# A nanobody against the helix and strand face of a DUF1659 protein

This site on the DUF1659 domain-containing protein from Eubacteriales mixes greasy and polar side chains across a helix, neighbouring strands and a loop. A binder has to cover the hydrocarbon without leaving polar groups cut off from both water and a partner.

Target sequence: MAVVSTPNASSIKVKFDHGTDLNGDRVIKTKTYSSIKSGATNDNVMSVVIALSDLQQHTLCGTNRLDNSSLSE

Starting nanobody (VHH): QLQLQESGPGLVKPSETLSLTCTVSGGSVSDRAYTWGWIRQPPGKGLEWIGHILQGGGALYEPSLENRVTISVDTSKNQFSLKLSSVTAADTAVYYCARVDLRTRSTHRGQGTLVTVSS

Predicted starting complex, target first:
């Protein structure tokens, strides 16, 4: 039997730099955006992420896309 | 000349659904060079991003709103919409529809419409 790969919803993790705390440790906060259809392009996702980052004062410092697939026979 | 015009009720009761429509003229909601979405500004506060549709389907939503928000597109009317369920006074804001250019990453906003959540 051939293995079938079925793409599921993707997630985007967006990291914002909140500076350093009183101990001098860097504070990075991550927002996770779920339920992204697997067909969404990386260009579209990045353009939206950049647009949303311009609406808040913390520096965008990372964006990760997590894709997920189910395997079955 | 691109114009984005928000429309919908200016007063919504708590626990009900806020519903707004953005009518696009001078451009097309189906144009793959752009994405479309919503931003809001509560009184005396900064702008808050709500969400944008994505090419290929679906949308990217602010995580704190994800369970209450839906953005939809009606290509036959050249419109897109916002529904925000279970509203409270914290949802009182000026709501803007917006377009993001995928190449330049610039944002174009409408004039905004005030929605007040009050009993």
């Amino acid at each position: 039997m051939a293995v079938v790969s079925t793409p599921n919803a993707s997630s985007i993790k967006v990291k914002f730099d909140h500076g350093t705390d009183l101990n001098g440790d860097r504070v990075i906060k991550t927002k996770t955006y779920s339920s992204i259809k697997s067909g969404a392009t990386n260009d579209n996702v990045m353009s939206v992420v950049i647009a949303l980052s311009d609406l808040q004062q913390h520096t965008l410092c990372g964006t990760n896309r997590l894709d997920n697939s189910s395997l079955s026979e | 000349q691109l114009q984005l015009q928000e429309s919908g009720p200016g007063l919504v009761k708590p626990s009900e659904t806020l519903s707004l429509t953005c009518t696009v003229s001078g451009g097309s909601v189906s144009d793959r060079a752009y994405t479309w979405g919503w931003i809001r500004q509560p009184p005396g506060k900064g702008l808050e991003w709500i969400g944008h549709i994505l090419q290929g389907g679906g949308a990217l939503y602010e995580p704190s709103l994800e369970n209450r928000v839906t953005i939809s597109v009606d290509t036959s009317k050249n419109q897109f919409s916002l529904k925000l369920s279970s509203v409270t006074a914290a949802d009182t804001a000026v709501y803007y529809c917006a377009r993001v250019d995928l190449r330049t990453r610039s944002t174009h906003r409408g004039q905004g419409t005030l929605v007040t959540v009050s009993s």

All structures and outcomes here were computed, and none was measured. Numbering is sequential along each chain and follows no antibody scheme.

At the start, the binder's framework residues Ile39 and Trp49 lay against target Leu55, and its Glu62 formed a salt bridge with target Lys31. CDR2 reached target Tyr33, Ile36, Asn44 and Val48, while CDR3 met the helix at Ser47, Ile50 and Ala51.

## CDR2 and CDR3 along the helix and loop

The first mutant, with glutamine in place of Leu60 in CDR2 and threonine in place of Leu102 in CDR3, was predicted to be deleterious. Leu60 had rested against target Tyr33, Ile36 and Val48, and Leu102 against target Ser47. Both swaps traded hydrocarbon for polar groups, a plausible cost, but the mutant could not be placed reliably.

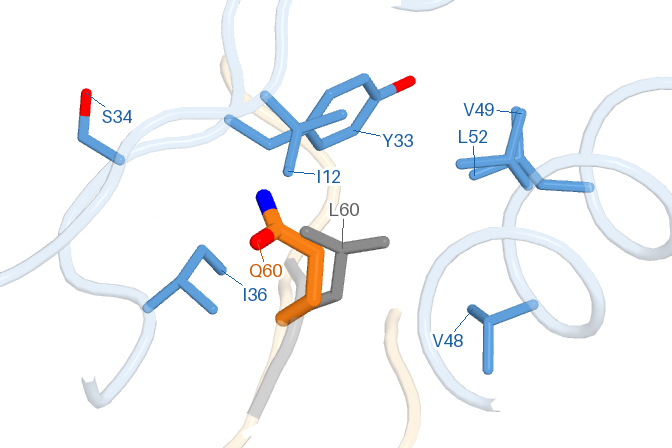
Glutamine (orange) in place of binder Leu60 (gray), overlaid on the earlier pose, with target residues including Tyr33, Ile36 and Val48 in blue. Only one of the repeated predictions is pictured each time, with dashes for its possible hydrogen bonds; the description keeps to bonds found in a majority of the models.

Tyrosine in place of Arg105 in CDR3 made the nanobody less likely to bind, by the model. Arginine had leaned on target Ile50. No dependable pose emerged, but a rigid ring may be a poor substitute for a flexible, charged chain here.

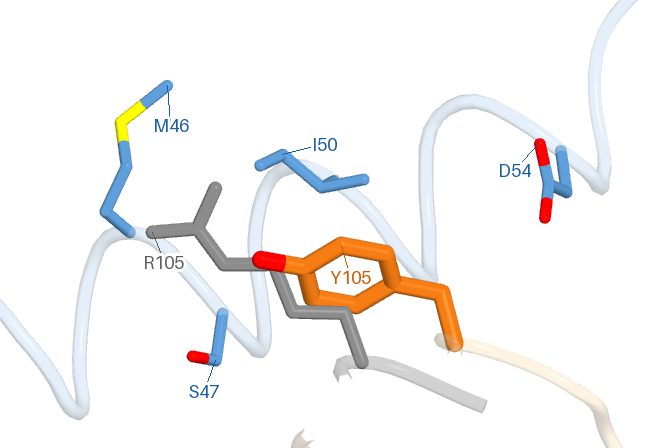
Tyrosine in place of binder Arg105, near target Met46, Ser47 and Ile50.

Glutamate in place of Gly57 in CDR2 was predicted to be beneficial and was kept. Glycine had only grazed target Lys37. Glutamate made a backbone-to-backbone hydrogen bond with that residue, touched target Ala40 and hydrogen-bonded to target Asn44. Binder Ala59 also paired its backbone with target Ser35. These gains apparently outweighed contacts lost by binder Leu54, Gln55 and Leu60.

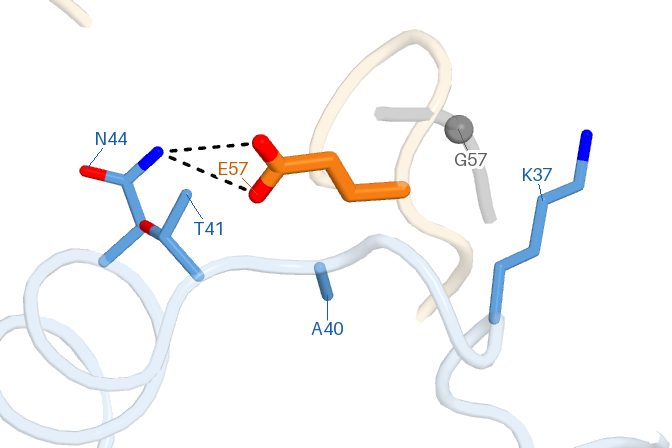
Glutamate in place of binder Gly57, with target Lys37, Ala40 and Asn44.

Aspartate in place of Thr104 with valine in place of Thr107, both in CDR3, was predicted to be neutral and was not kept. Position 104 had no steady partner before or after, and 107 only brushed target Ala51. A new hydrogen bond from binder Glu57 to the backbone of target Thr41 brought no evident gain.

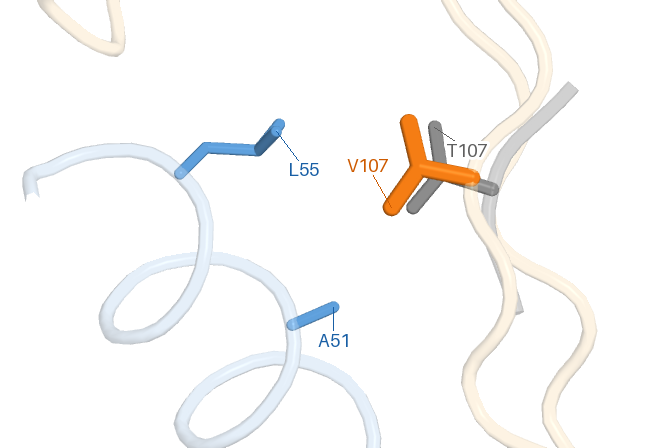
Valine in place of binder Thr107, near target Ala51 and Leu55.

Tyrosine in place of Arg105, now on the Glu57 design, was predicted to be strongly deleterious. Here arginine had hydrogen-bonded to target Ser47 as well as lying against Ser47 and Ile50. That fuller role may explain the larger cost, although the mutant's own pose was uncertain.

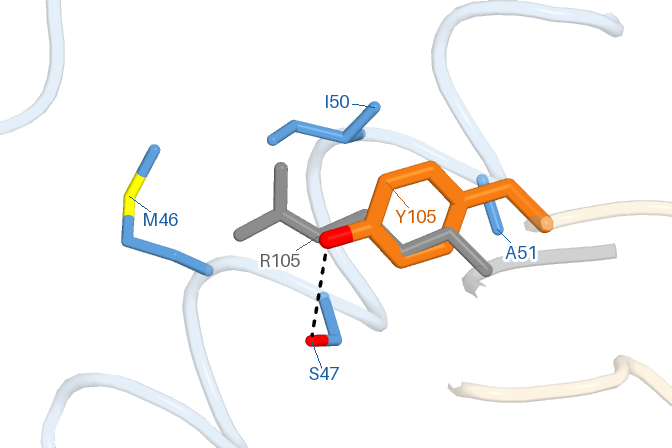
Tyrosine in place of binder Arg105, beside target Ser47, Ile50 and Ala51.

With arginine in place of both Gly56 and Tyr61 in CDR2, the nanobody was about as likely to bind, by the model, and neither swap was retained. Both positions stayed peripheral, 56 near target Lys37 and 61 near target Tyr33 to Ser35. Binder Ala59 lost its backbone bond to Ser35 without apparent net cost.

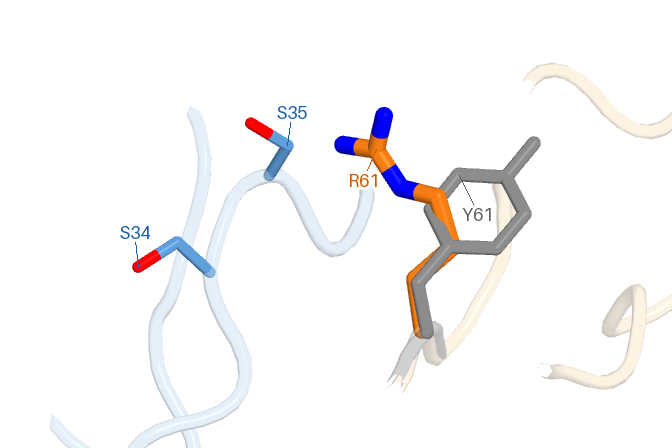
Arginine in place of binder Tyr61, near target Ser34 and Ser35.

Asparagine in place of Glu57 plus phenylalanine in place of Arg105 left the nanobody far less likely to bind, by the model. The old residues had hydrogen-bonded to target Lys37, Asn44 and Ser47. Asparagine has a shorter reach than glutamate and phenylalanine has no polar tip, but their shares of the loss were unclear, as was the pose.

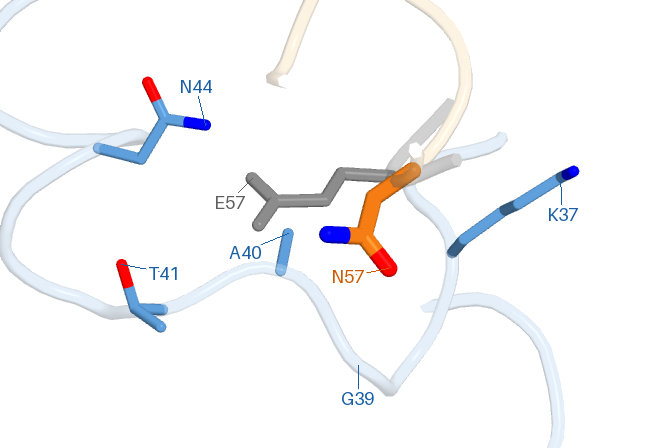
Asparagine in place of binder Glu57, with target Lys37, Ala40 and Asn44.

Tyrosine in place of both Glu57 and Leu60 was predicted to be strongly deleterious. Glu57 had engaged the target loop, and Leu60 target Tyr33 and Ile36. Two bulky rings may have crowded CDR2, though there was no trustworthy pose to confirm this.

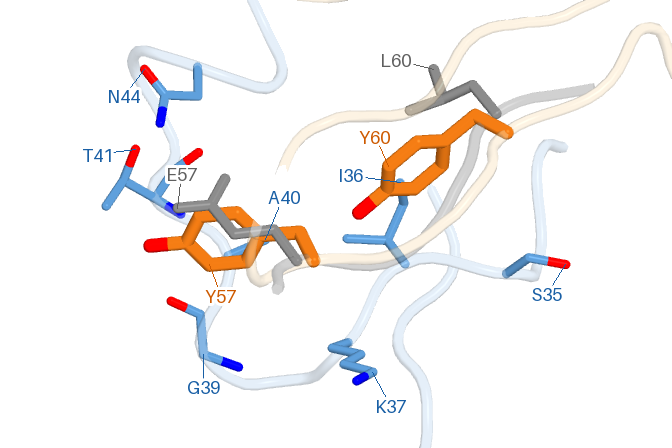
Tyrosines in place of binder Glu57 and Leu60, overlaid on the earlier pose near target Ile36, Lys37 and Asn44.

## Around the patch between strands and helix

Leucine in place of Thr35 in CDR1, together with methionine in place of Leu60, was predicted to be strongly beneficial and gave the best design so far. Met60 kept the contacts with target Tyr33 and Ile36 and added Ile12 and Val48, probably because its unbranched chain reaches farther into this hydrophobic patch. Binder position 35 shifted from target Val48 to Asn44, while binder His52 gained Val48 and binder Val100 gained target Ser47. Binder Leu54 left Val48, and Glu57 lost its hydrogen bonds. This mutant alone could not divide the credit between the swaps.

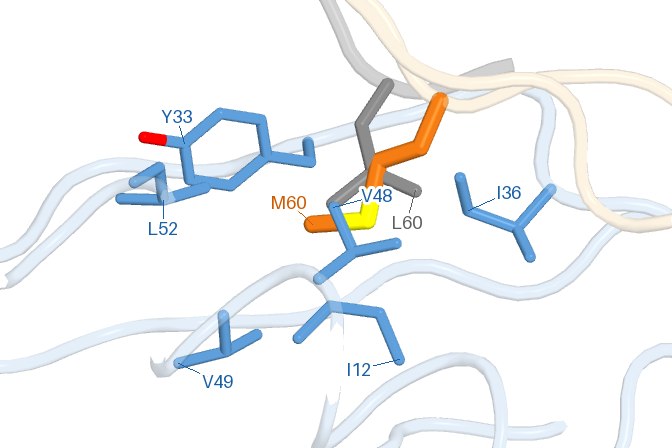
Methionine in place of binder Leu60, among target Ile12, Tyr33, Ile36 and Val48.

Valine in place of Met60 made binding far less likely, by the model. The short, branched side chain still met target Tyr33 and Ile36 but fell short of Ile12 and Val48, and CDR3 lost packing against target Ser47. This single swap suggested that position 60 needed reach as well as hydrophobicity.

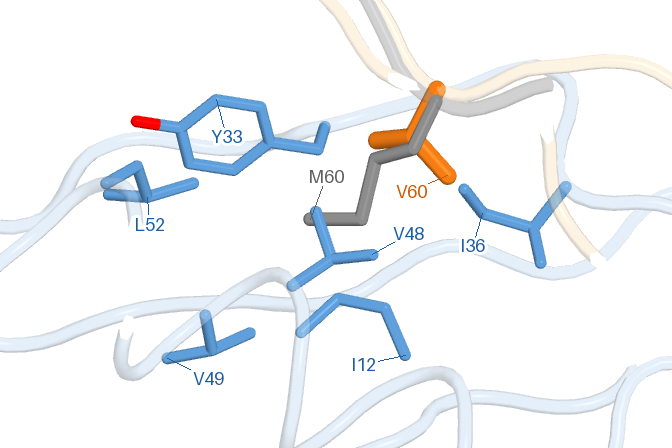
Valine in place of binder Met60, with target Ile12, Tyr33, Ile36 and Val48.

A mutant carrying tryptophan in place of Gly58 and methionine in place of Tyr61 was predicted to be strongly deleterious. Where glycine had skimmed target Lys37, tryptophan spread over the loop and helix, from Ile36 to Val48, while position 61 stayed marginal. Binder Leu35 and Leu54 lost target Asn44, and CDR3 contacts shifted. The ring may have displaced its neighbours, a reminder that added contact need not mean a better fit.

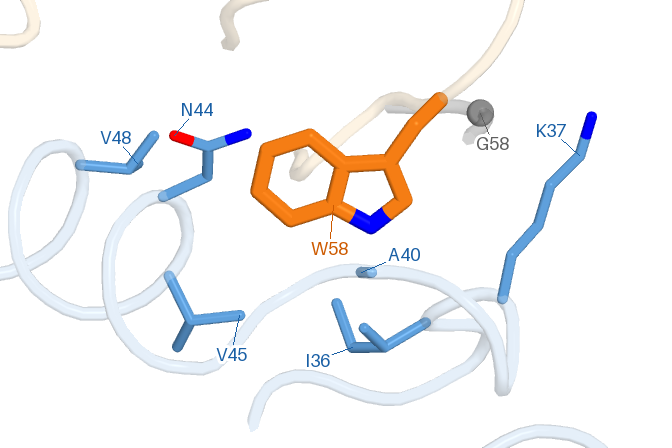
Tryptophan in place of binder Gly58, with target Ile36, Lys37, Asn44 and Val48.

Valine in place of Leu54 in CDR2, combined with asparagine in place of Arg105, gave a mutant far less likely to bind, by the model. Leu54 had touched target Asn44, and Arg105 target Ser47 and Ile50. Both replacements were shorter and perhaps missed the helix, but their positions remained unresolved.

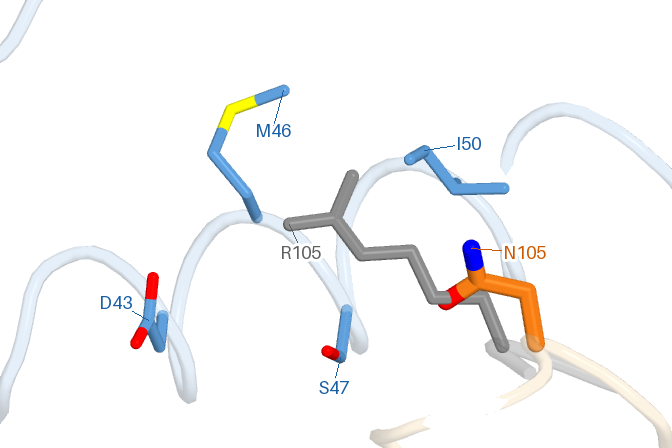
Asparagine in place of binder Arg105, overlaid on the earlier pose near target Ser47 and Ile50.

On its own, arginine in place of Tyr61 was predicted to be neutral, so tyrosine stayed. Either side chain made only glancing contact with target Tyr33, and arginine also skirted target Ser35. So little involvement probably explained the tolerance for a new charge.

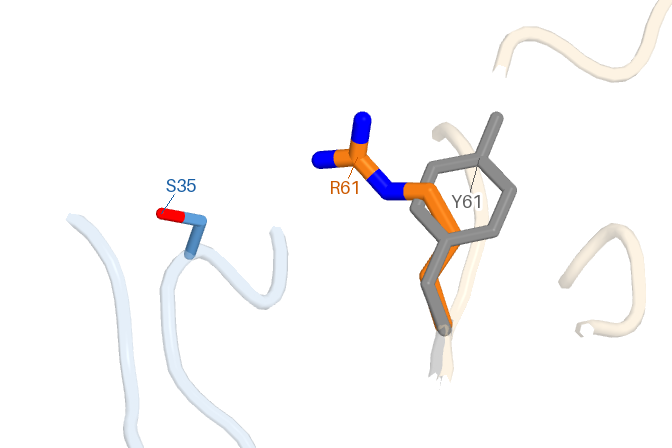
Arginine in place of binder Tyr61, beside target Ser35.

Phenylalanine in place of Met60 with aspartate in place of Thr104 was predicted to be strongly deleterious. The ring kept all of methionine's partners and added target Val49, while position 104 stayed free. Elsewhere binder Glu57 regained target Asn44 and binder Val100 lost target Ser47. These contacts did not explain the result. Asp104 had appeared in a neutral mutant, so the rigid ring was the likelier cause.

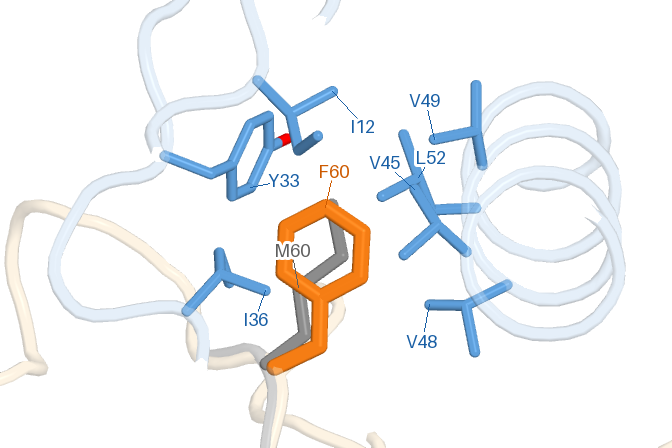
Phenylalanine in place of binder Met60, among target Ile12, Tyr33, Val48 and Val49.

By the model, glutamine in place of Met60 plus phenylalanine in place of Arg105 made binding far less likely. No credible pose was found. Glutamine resembles methionine in length but would bury an amide near target Ile12 and Val48, while phenylalanine's side chain cannot hydrogen-bond to target Ser47 as arginine did. Either could have been costly.

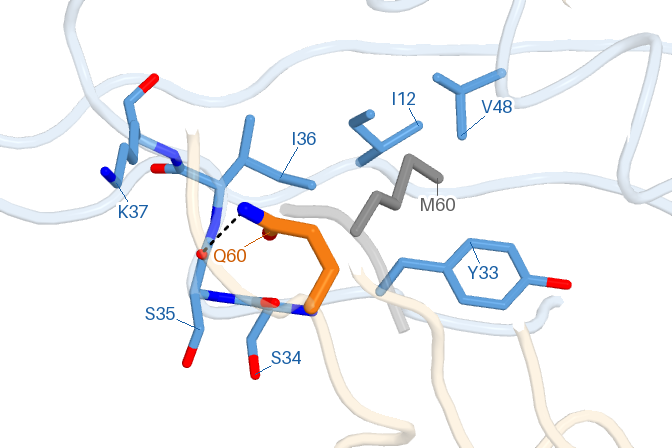
Glutamine in place of binder Met60, near target Ile12, Tyr33 and Ile36.

## The helix face and its borders

Glycine in place of Gln55 in CDR2 and isoleucine in place of Val100 in CDR3 were together predicted to be beneficial, and both were carried forward. Valine had met target Ser47, whereas isoleucine, one carbon larger, also covered Val48 and Ala51. Gln55 had lacked a steady partner, and glycine merely brushed target Asn44. Its flexibility may have helped neighbouring Leu54 settle onto target Ala40, Val45 and Val48, though neither swap was tested alone. Binder Arg105 lost its packing against Ser47 but kept the hydrogen bond.

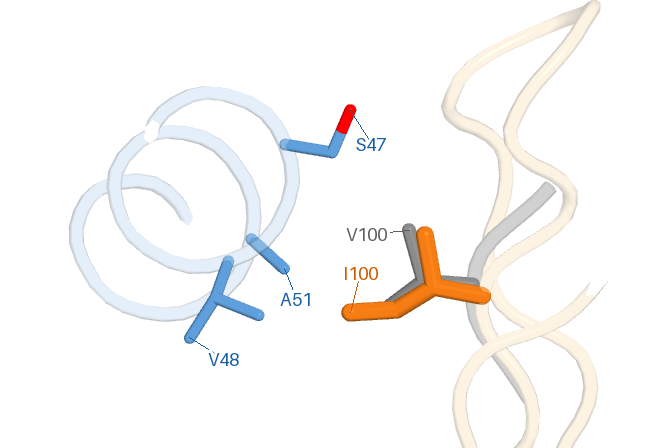
Isoleucine in place of binder Val100, with target Ser47, Val48 and Ala51.

Methionine in place of Ile100 with tyrosine in place of Arg105 was predicted to be deleterious. Met100 held target Ser47 and Ala51 but missed Val48. Tyr105 lay against target Ser47 and Ile50 without arginine's hydrogen bond. Either loss could have contributed.

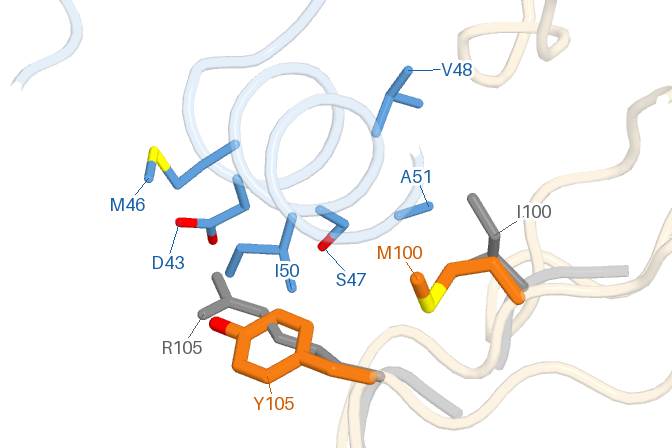
Methionine in place of binder Ile100 and tyrosine in place of Arg105, along target Ser47, Val48, Ile50 and Ala51.

Proline in place of Arg32 in CDR1, with leucine in place of Met60, made the nanobody far less likely to bind, by the model. Leucine retained target Tyr33, Ile36 and Val48 but lost Ile12, again suggesting a need for reach. Binder position 32 had no steady contact either way, though proline might have distorted its loop.

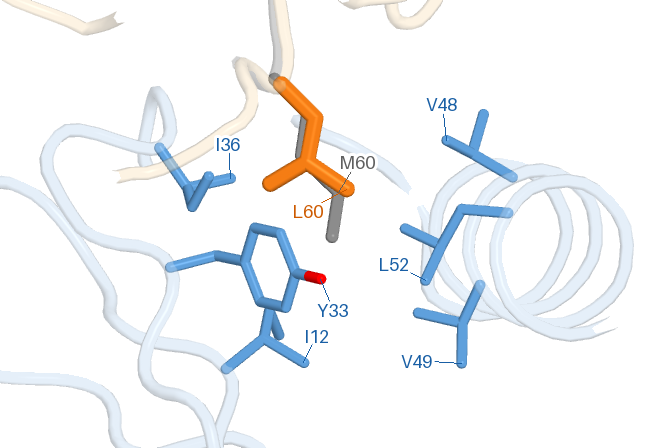
Leucine in place of binder Met60, among target Ile12, Tyr33, Ile36 and Val48.

Tyrosine in place of Leu54 was predicted to be strongly deleterious. Leucine had nestled among target Ile36, Ala40, Val45 and Val48, with a backbone hydrogen bond to Asn44. Tyrosine only lay against Asn44, probably because the ring was too large for that space.

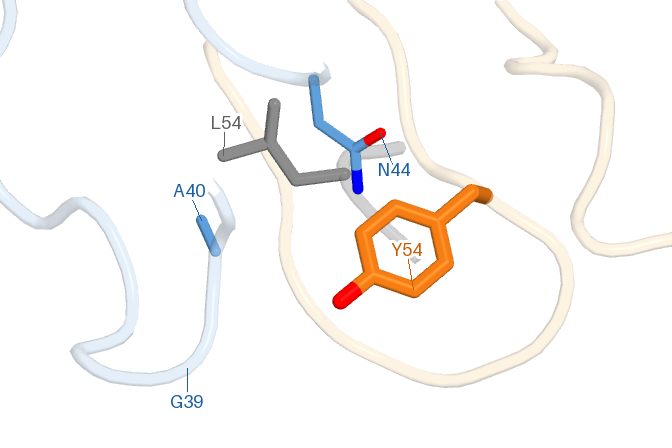
Tyrosine in place of binder Leu54, with the old binder overlaid on the new pose near target Gly39, Ala40 and Asn44.

## The whole interface

The best design overall carried Leu35, Gly55, Glu57, Met60 and Ile100. By the model, it was far more likely to bind than the starting nanobody, and its interface was confidently predicted.

Its sequence: QLQLQESGPGLVKPSETLSLTCTVSGGSVSDRAYLWGWIRQPPGKGLEWIGHILGGEGAMYEPSLENRVTISVDTSKNQFSLKLSSVTAADTAVYYCARIDLRTRSTHRGQGTLVTVSS

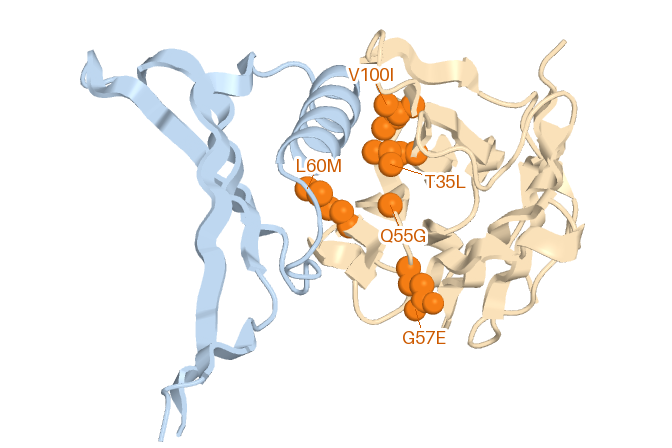
The final complex, with the target pale blue, the binder pale orange and side chains that differ from the start as orange spheres.

The predictions favored closely fitted aliphatic side chains at the centre: a long, flexible methionine at binder position 60 reaching target Ile12, leucine at 54 between loop and helix, and isoleucine at 100 on the helix, introduced alongside Gly55. At the edge they favored binder Arg105, which combined packing with a hydrogen bond. Glutamate at 57 helped when introduced, although its hydrogen bonds did not persist. The binder's framework, never varied, supplied hydrophobic cover through Ile39, Leu47, Trp49 and Pro63, and polar links through Glu62 and Glu66.

Binder positions 56, 61, 104 and 107 tolerated the swaps in neutral mutants but offered no gain. The predictions disfavored mutants with shorter, polar or aromatic residues at 60, large rings at 54 or 58, or any tested replacement for Arg105, although many of those swaps were seen only in pairs.